# A nanobody against a helix and strand of a response regulator

The nanobody in this story covers a helix, a neighboring strand and nearby loops on a response regulator receiver protein from Nitratidesulfovibrio. The surface mixes hydrophobic side chains with charged ones and exposed backbone. All structures here are models, and every effect on binding is an estimate that no experiment has checked.

Target sequence: MRALIVEDDALSARVLHLTLNTHFDTVCTDDAERSFSAYMQALDGDAPFDVVLLDLMLPGESGLTVLERIRTVETERGLTRVPVLVTTAVTDINIALRAFEQGHIAAYLVKPLDFDRLLAELRTLGLIQAA

Starting nanobody: QVQLQESGGGLVQSGGSLRLSCAASRNISSINLVGWYRQAPGNQRELVASITNDGSTKYVDSVKGRFTISRDIAENTVYLQMNSLNPEDTAVYYCKGLRLLTGYIAAYWGKGTQVTVSS

The predicted pose of the binder on its target:
Amino acid sequence: MRALIVEDDALSARVLHLTLNTHFDTVCTDDAERSFSAYMQALDGDAPFDVVLLDLMLPGESGLTVLERIRTVETERGLTRVPVLVTTAVTDINIALRAFEQGHIAAYLVKPLDFDRLLAELRTLGLIQAA
Amino acid sequence: QVQLQESGGGLVQSGGSLRLSCAASRNISSINLVGWYRQAPGNQRELVASITNDGSTKYVDSVKGRFTISRDIAENTVYLQMNSLNPEDTAVYYCKGLRLLTGYIAAYWGKGTQVTVSS
Repeated sequence: MRALIVEDDALSARVLHLTLNTHFDTVCTDDAERSFSAYMQALDGDAPFDVVLLDLMLPGESGLTVLERIRTVETERGLTRVPVLVTTAVTDINIALRAFEQGHIAAYLVKPLDFDRLLAELRTLGLIQAA
Repeated sequence: QVQLQESGGGLVQSGGSLRLSCAASRNISSINLVGWYRQAPGNQRELVASITNDGSTKYVDSVKGRFTISRDIAENTVYLQMNSLNPEDTAVYYCKGLRLLTGYIAAYWGKGTQVTVSS
């Protein structure tokens, strides 16, 4: 199982990595361009990510832009959607609505993160074993 | 956990009116946003109207002036009053709620209700 962690805060990224690395091979990226490039590299290398953890607050642009580009690639190539969990401090309900409706996200997790909830969402998705 | 249940769909003649209801299983004022969506066969689902817990409303242009979203806190219900209906309004209508909780935003979905507008 492979996880892409899109997070520009180094401490948050480290904590997410440590939480997930017993279940996933993790890749961490800290901006929109590196994140989309990592997604494409994995896809084109026949080792796609099984889950994406996405902060909407990234340097220079919104994480929603990364998500929309991923969803576009999936539609154009006839792929099933990679599960995306939003992990962000953003609480604007209209932004959350866009993430759910246009981004087809699996969960919207608000910082400071509840890691038991994060793991529970991953279990519900079948990405880690039920305890 | 919140459950949402739609009702009020049916068959109506062009020019007629329907009122859809989205009943919530808990205090509706704790749900930060309720939206009505519709999906006609062969089309993508579209947002029709939304209302936030502070009473702010939004509408897609094709329904402005014809549809009104409102809420009744005492009944735990969000309504979509649909007037001057035309056959292009035919769709399954869904309600969706978003609730800001500690640590996450929960999303809740209804099962949908069919609206059919005959010419």

Residues are numbered sequentially along each chain, without an antibody numbering scheme. Mutations always belong to the binder. Each variant is built on and compared with the current lead, initially the starting nanobody.

## CDR3 across the helix and strand

Problem: What does R99E + A107P do to CDR3?

Solution: The variant outperforms the start in silico and becomes the current lead. Position 99 has no consistent target contact before or after, and proline rests against target F100 as alanine did. The contacts leave the gain unexplained, though proline may stiffen the loop in a useful shape.

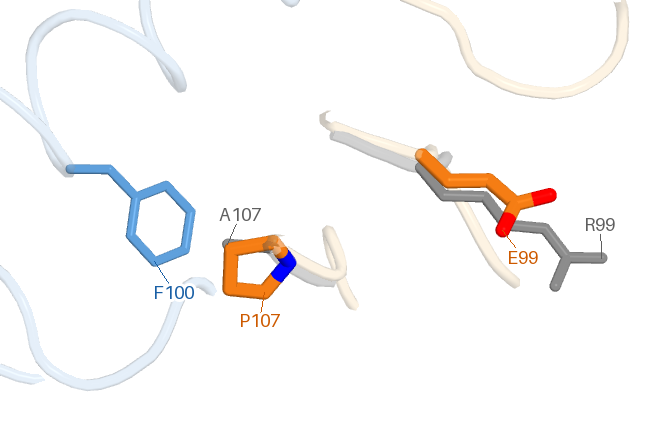
R99E + A107P near target F100, with old side chains in gray, new ones in orange and target residues in blue. Dashes in these pictures mark polar contacts in a single prediction; some don't hold up in repeat predictions, and the text doesn't count them.

Problem: How does L100T + G103R fare, farther along the loop?

Solution: It is predicted to bind far worse. The shorter threonine loses leucine's contact with target T91 and only grazes target I93. Arginine keeps the backbone hydrogen bond to target V110 and reaches target P112 and D114, but these additions evidently fail to offset the cost.

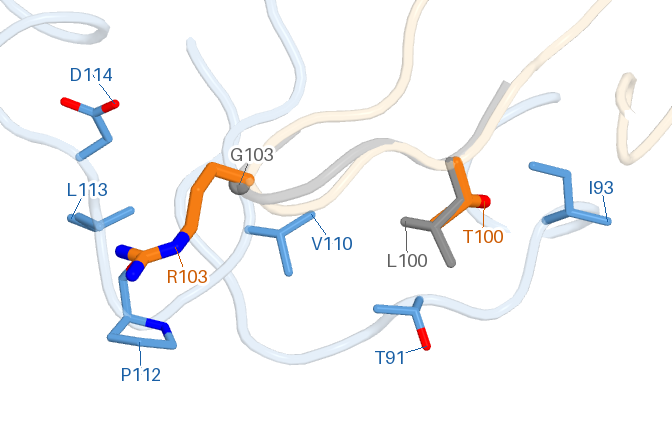
L100T + G103R with target T91, I93, V110, P112 and D114.

Problem: What happens with L98F + P107S, both facing the helix?

Solution: This variant scores below the current lead. Binder L98 touches target I93, A96, L97 and F100, whereas phenylalanine misses A96. Serine gives up proline's contact with F100, and binder I105 also loses A96, suggesting a looser hydrophobic fit.

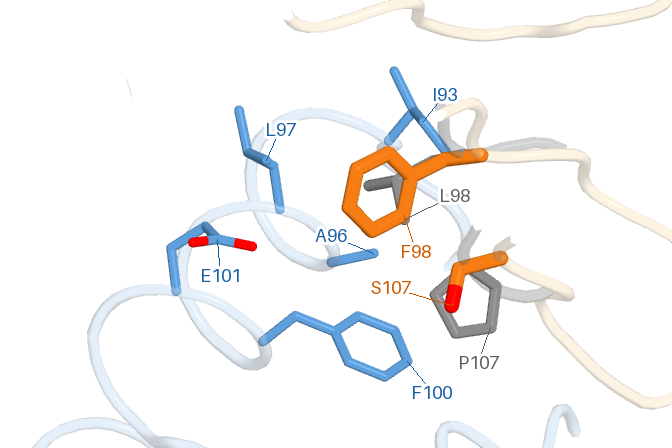
L98F + P107S with target I93, A96, L97 and F100.

Problem: What is the effect of L100T + Y104E in CDR3?

Solution: A much weaker binder is expected. Glutamate forms a salt bridge with target R117, but loses tyrosine's contact with target L109 and sits near the like charge of target E121. Threonine again loses target T91, so either mutation could be responsible.

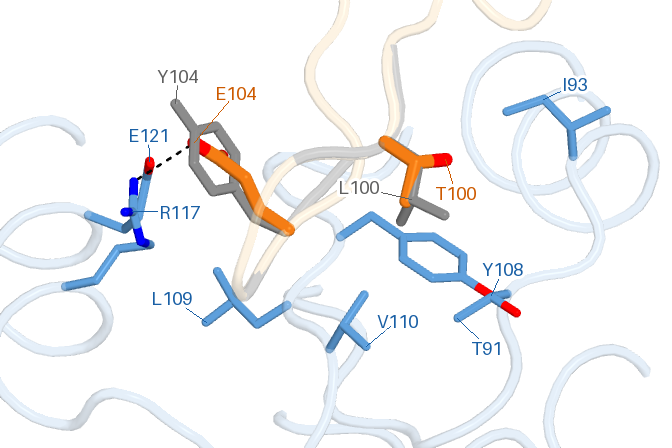
L100T + Y104E with target T91, I93, L109, R117 and E121.

Problem: How does the loop respond to L100R + I105T?

Solution: The variant underperforms badly in silico and cannot be placed reliably on the target. In the current lead, binder L100 touches target T91, while I105 lies against target I93, A96 and Y108 and pairs its backbone with Y108. Making both side chains polar plausibly weakens this anchorage.

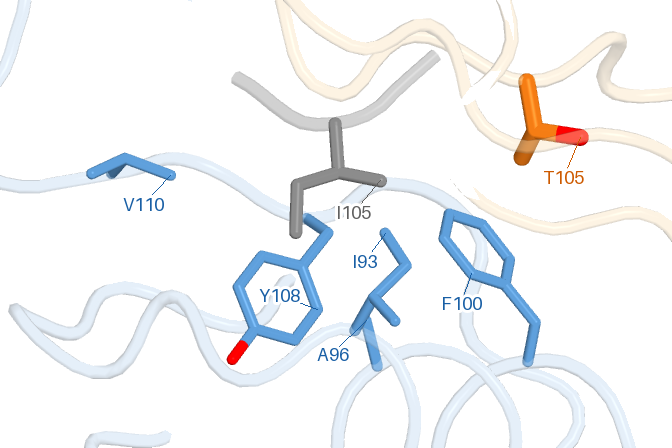
I105T, laid onto the earlier design's pose, with target I93, A96 and Y108.

Problem: Where does L98N + P107A leave the design?

Solution: It scores far below the current lead. Asparagine retains only target F100 from leucine's hydrophobic patch, and alanine has no lasting contact. The nanobody repositions, losing the salt bridge from its K96 to target E101. A polar amide probably suits this greasy spot poorly.

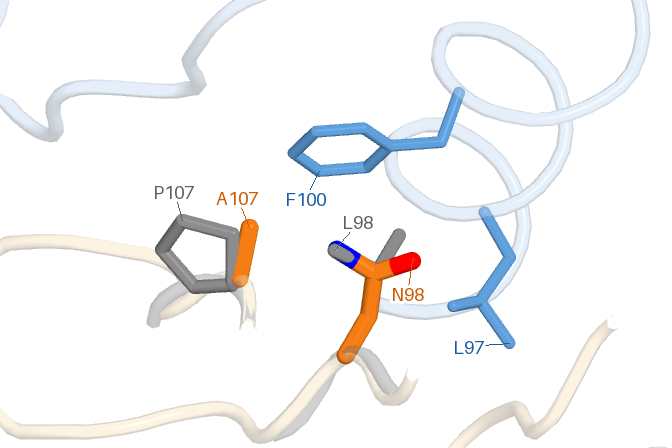
L98N + P107A with target L97 and F100, the old binder laid onto the new pose.

Problem: What follows from N32Q + Y104N, in CDR1 and CDR3?

Solution: Predicted binding is much worse. Glutamine still touches target I93, and asparagine still touches target L109 and R117. Binder W109 loses target E101, but the contacts do little to explain so large a drop.

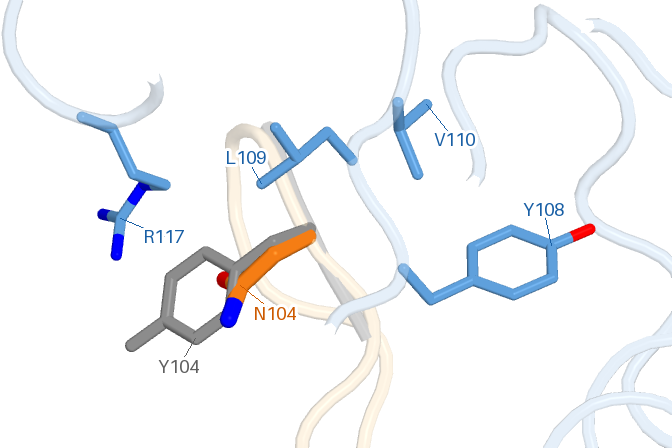
Y104N with target Y108, L109, V110 and R117.

## The base of CDR3 and the surrounding loops

Problem: What does K96L do at the base of CDR3?

Solution: It is predicted to bind better and becomes the current lead. Lysine's salt bridge with target E101 gives way to leucine against target L97. Framework R45 now touches E101 and hydrogen bonds to the backbone of target F100 and E101. This mutation acts alone, and hydrophobic contact, helped by R45, seems worth more here than the original charge pair.

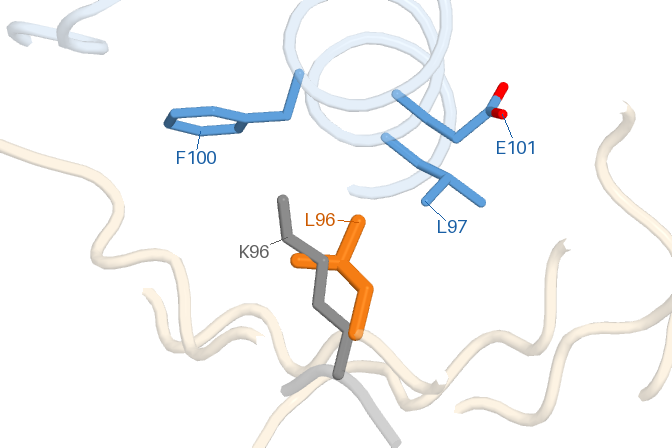
K96L with target L97, F100 and E101.

Problem: How does K58A + I105P play out across CDR2 and CDR3?

Solution: The variant falls far below the current lead in silico, with no dependable placement. Binder K58 only brushed target N94, whereas I105 paired its backbone with target Y108. Proline lacks a backbone NH and could disrupt that pairing, making it the likelier cause.

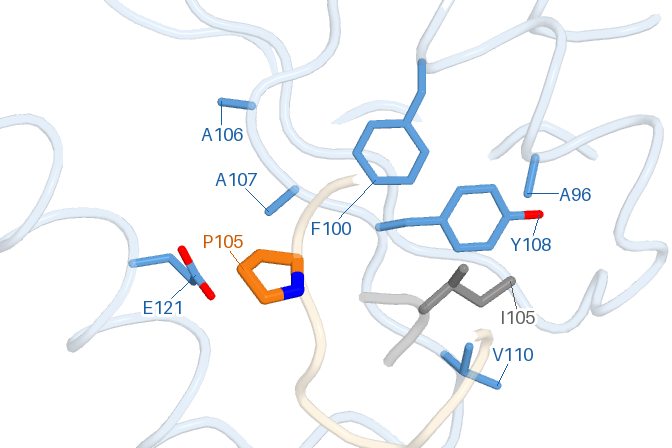
I105P, laid onto the earlier design's pose, with target A96, F100 and Y108.

Problem: What comes of combining L33M + G103R?

Solution: The pair is expected to give a weaker binder. In CDR1, methionine keeps target I93 and L97 and adds N94. Arginine again reaches target P112 and D114, while binder R45 loses its side-chain packing against target E101. Extra contacts need not improve a prediction.

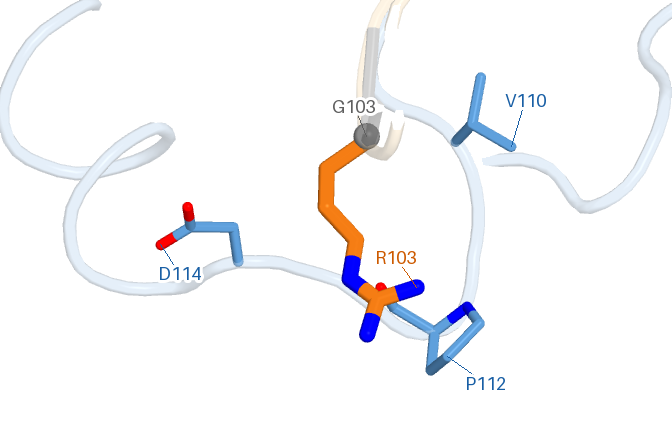
G103R with target V110, P112 and D114.

Problem: What does K58Q change in CDR2?

Solution: It scores level with the current lead and is not kept. Glutamine turns a faint contact with target N94 into a hydrogen bond, and binder L47 gains target E101. A bond at the rim may merely replace one with water.

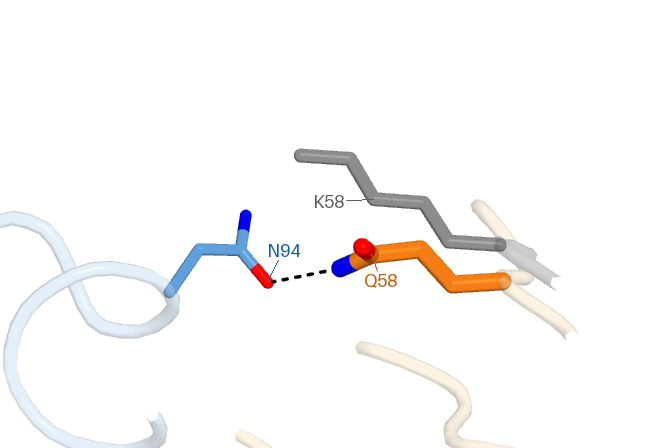
K58Q with target N94.

Problem: How does L33G + Y104R affect the two loops?

Solution: The variant outperforms in silico and takes over as the current lead. Glycine gives up leucine's hold on target I93 and L97, just skimming I93. Arginine lies against target L109 and R117 as tyrosine did, despite R117's like charge.

The framework adjusts too. Binder Y37 hydrogen bonds to the backbone of target L97, Q44 bonds to target T75 and L47 meets target R98, while R45 loses target E101. Less bulk at position 33 may let the framework settle differently, but neither mutation is tested alone.

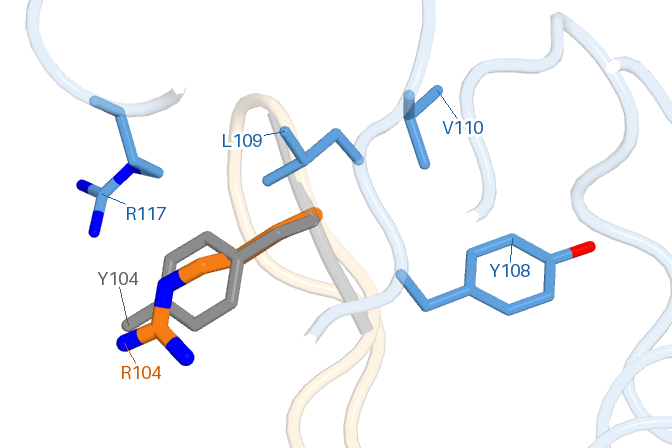
Y104R with target Y108, L109, V110 and R117.

## The face toward the helix and the CDR3 edge

Problem: What is the effect of S50G in CDR2?

Solution: Predicted binding is essentially unchanged, so serine stays. It only grazed target N94 and L97, and glycine still grazes L97. Binder Y37 gains packing against L97 while R45 loses its bond to the backbone of target F100, perhaps an even trade.

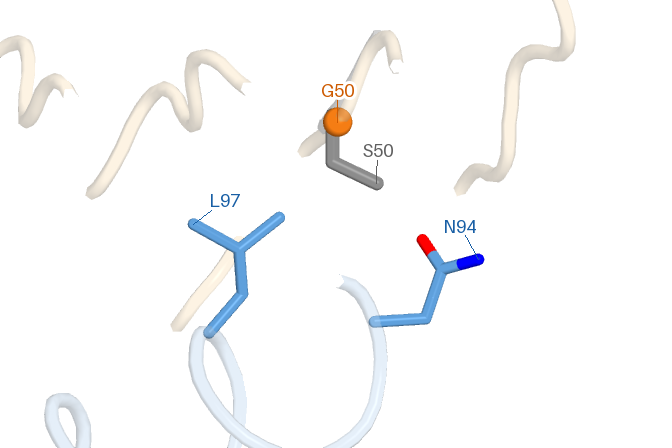
S50G with target N94 and L97.

Problem: How does the design respond to G35M + P107T?

Solution: It is predicted to bind much worse. Methionine presses against target L97, which glycine scarcely reached, and threonine keeps proline's contact with target F100. The nanobody moves, however, and its Y37, Q44 and R45 lose their hydrogen bonds to the target. Added bulk at position 35 may push the framework away.

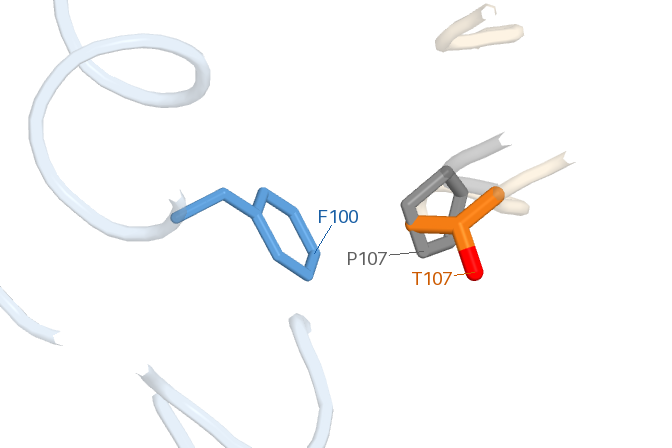
P107T with target F100.

Problem: What happens along the strand with R104A + I105M?

Solution: The variant underperforms in silico. Alanine keeps target R117 but loses L109. Methionine preserves the pairing with target Y108 and adds T91, I93 and A96, yet binder L98 loses I93 and binder L47 loses target R98. Methionine may be gaining contacts at a neighbor's expense.

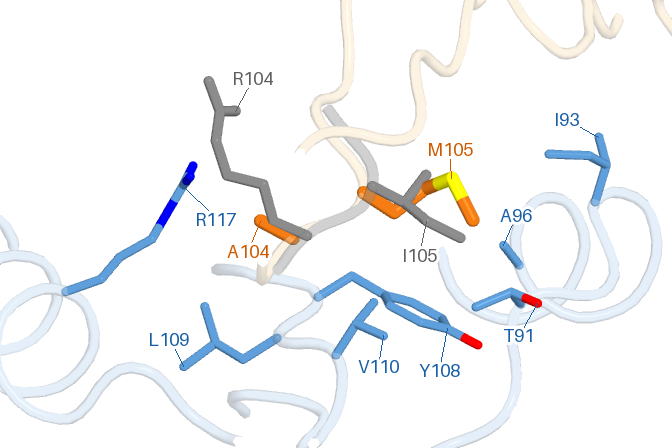
R104A + I105M with target T91, I93, A96, Y108, L109 and R117.

Problem: What does R104Y + P107A do by restoring two starting residues?

Solution: It scores below the current lead. Tyrosine touches target L109 and hydrogen bonds to R117, and alanine still meets target F100. Binder L47 loses target R98, but the contacts offer no clear explanation. The result suggests that R104, P107 or both contribute.

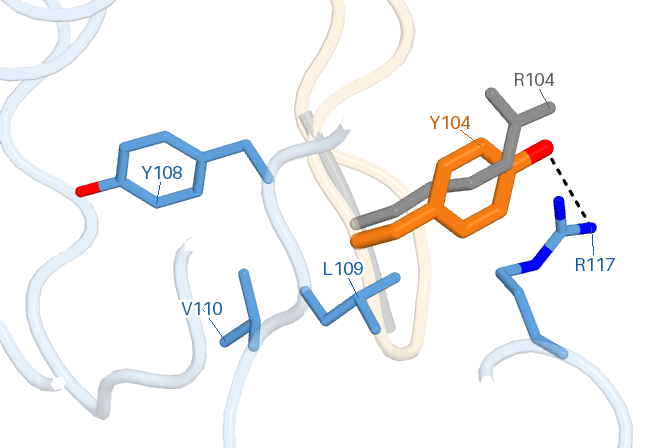
R104Y with target Y108, L109, V110 and R117.

Problem: How does G35R + G103L fare at two glycine positions?

Solution: A far weaker binder is expected, and the model finds no convincing arrangement. Binder G35 sat beside target L97, and G103 bonded to the backbone of target V110. Arginine may crowd the hydrophobic helix face, or leucine may distort the loop.

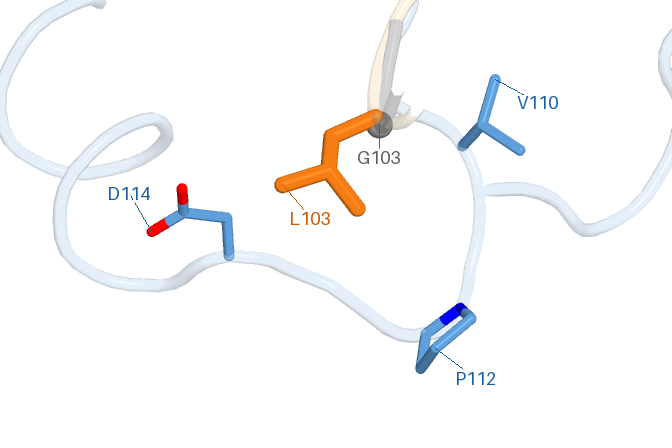
G103L with target V110, P112 and D114.

Problem: What results from L98F + G103A within CDR3?

Solution: Predicted binding is again far worse, and the placement is uncertain. The mutations replace the leucine nestled among target I93, A96, L97 and F100 and the glycine paired with target V110. A rigid ring may fit poorly, and even alanine restricts the backbone more than glycine.

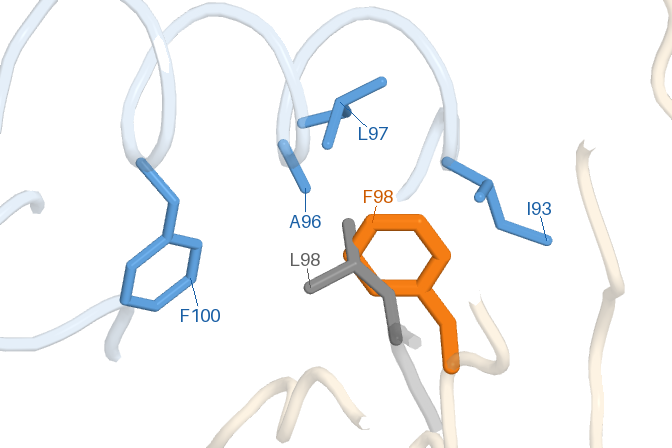
L98F with target I93, A96, L97 and F100.

## The complete interface

The best design carries L33G + K96L + R99E + Y104R + A107P. It is predicted to bind far better than the start, with a confidently modeled interface.

Final nanobody: QVQLQESGGGLVQSGGSLRLSCAASRNISSINGVGWYRQAPGNQRELVASITNDGSTKYVDSVKGRFTISRDIAENTVYLQMNSLNPEDTAVYYCLGLELLTGRIAPYWGKGTQVTVSS

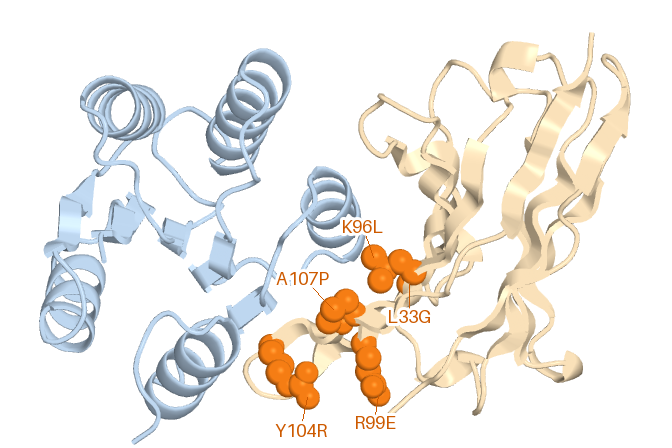
The whole final complex, with the target in pale blue, the binder in pale orange and side chains that differ from the start as orange spheres.

The predictions favor nonpolar cover for the target's I93, A96, L97 and F100, centered on binder L98 and flanked by L96 and P107. Leucine at 96 is preferred to a salt-bridging lysine. Binder L100 covers target T91, while G103 and I105 pair their backbones with target V110 and Y108. At binder position 104, arginine or tyrosine lies across target L109 and R117, with arginine in the best design.

The models also favor glycine at binder positions 33 and 35, which may leave room for framework Y37, Q44, R45 and L47 to meet the target. The changes tried at binder positions 50 and 58 make little difference on their own.

The predictions argue against polar replacements at binder positions 98, 100 and 105, phenylalanine at 98, proline at 105, short side chains at 104, and replacing G35, G103 or P107. These warnings come from paired mutations, so each is provisional.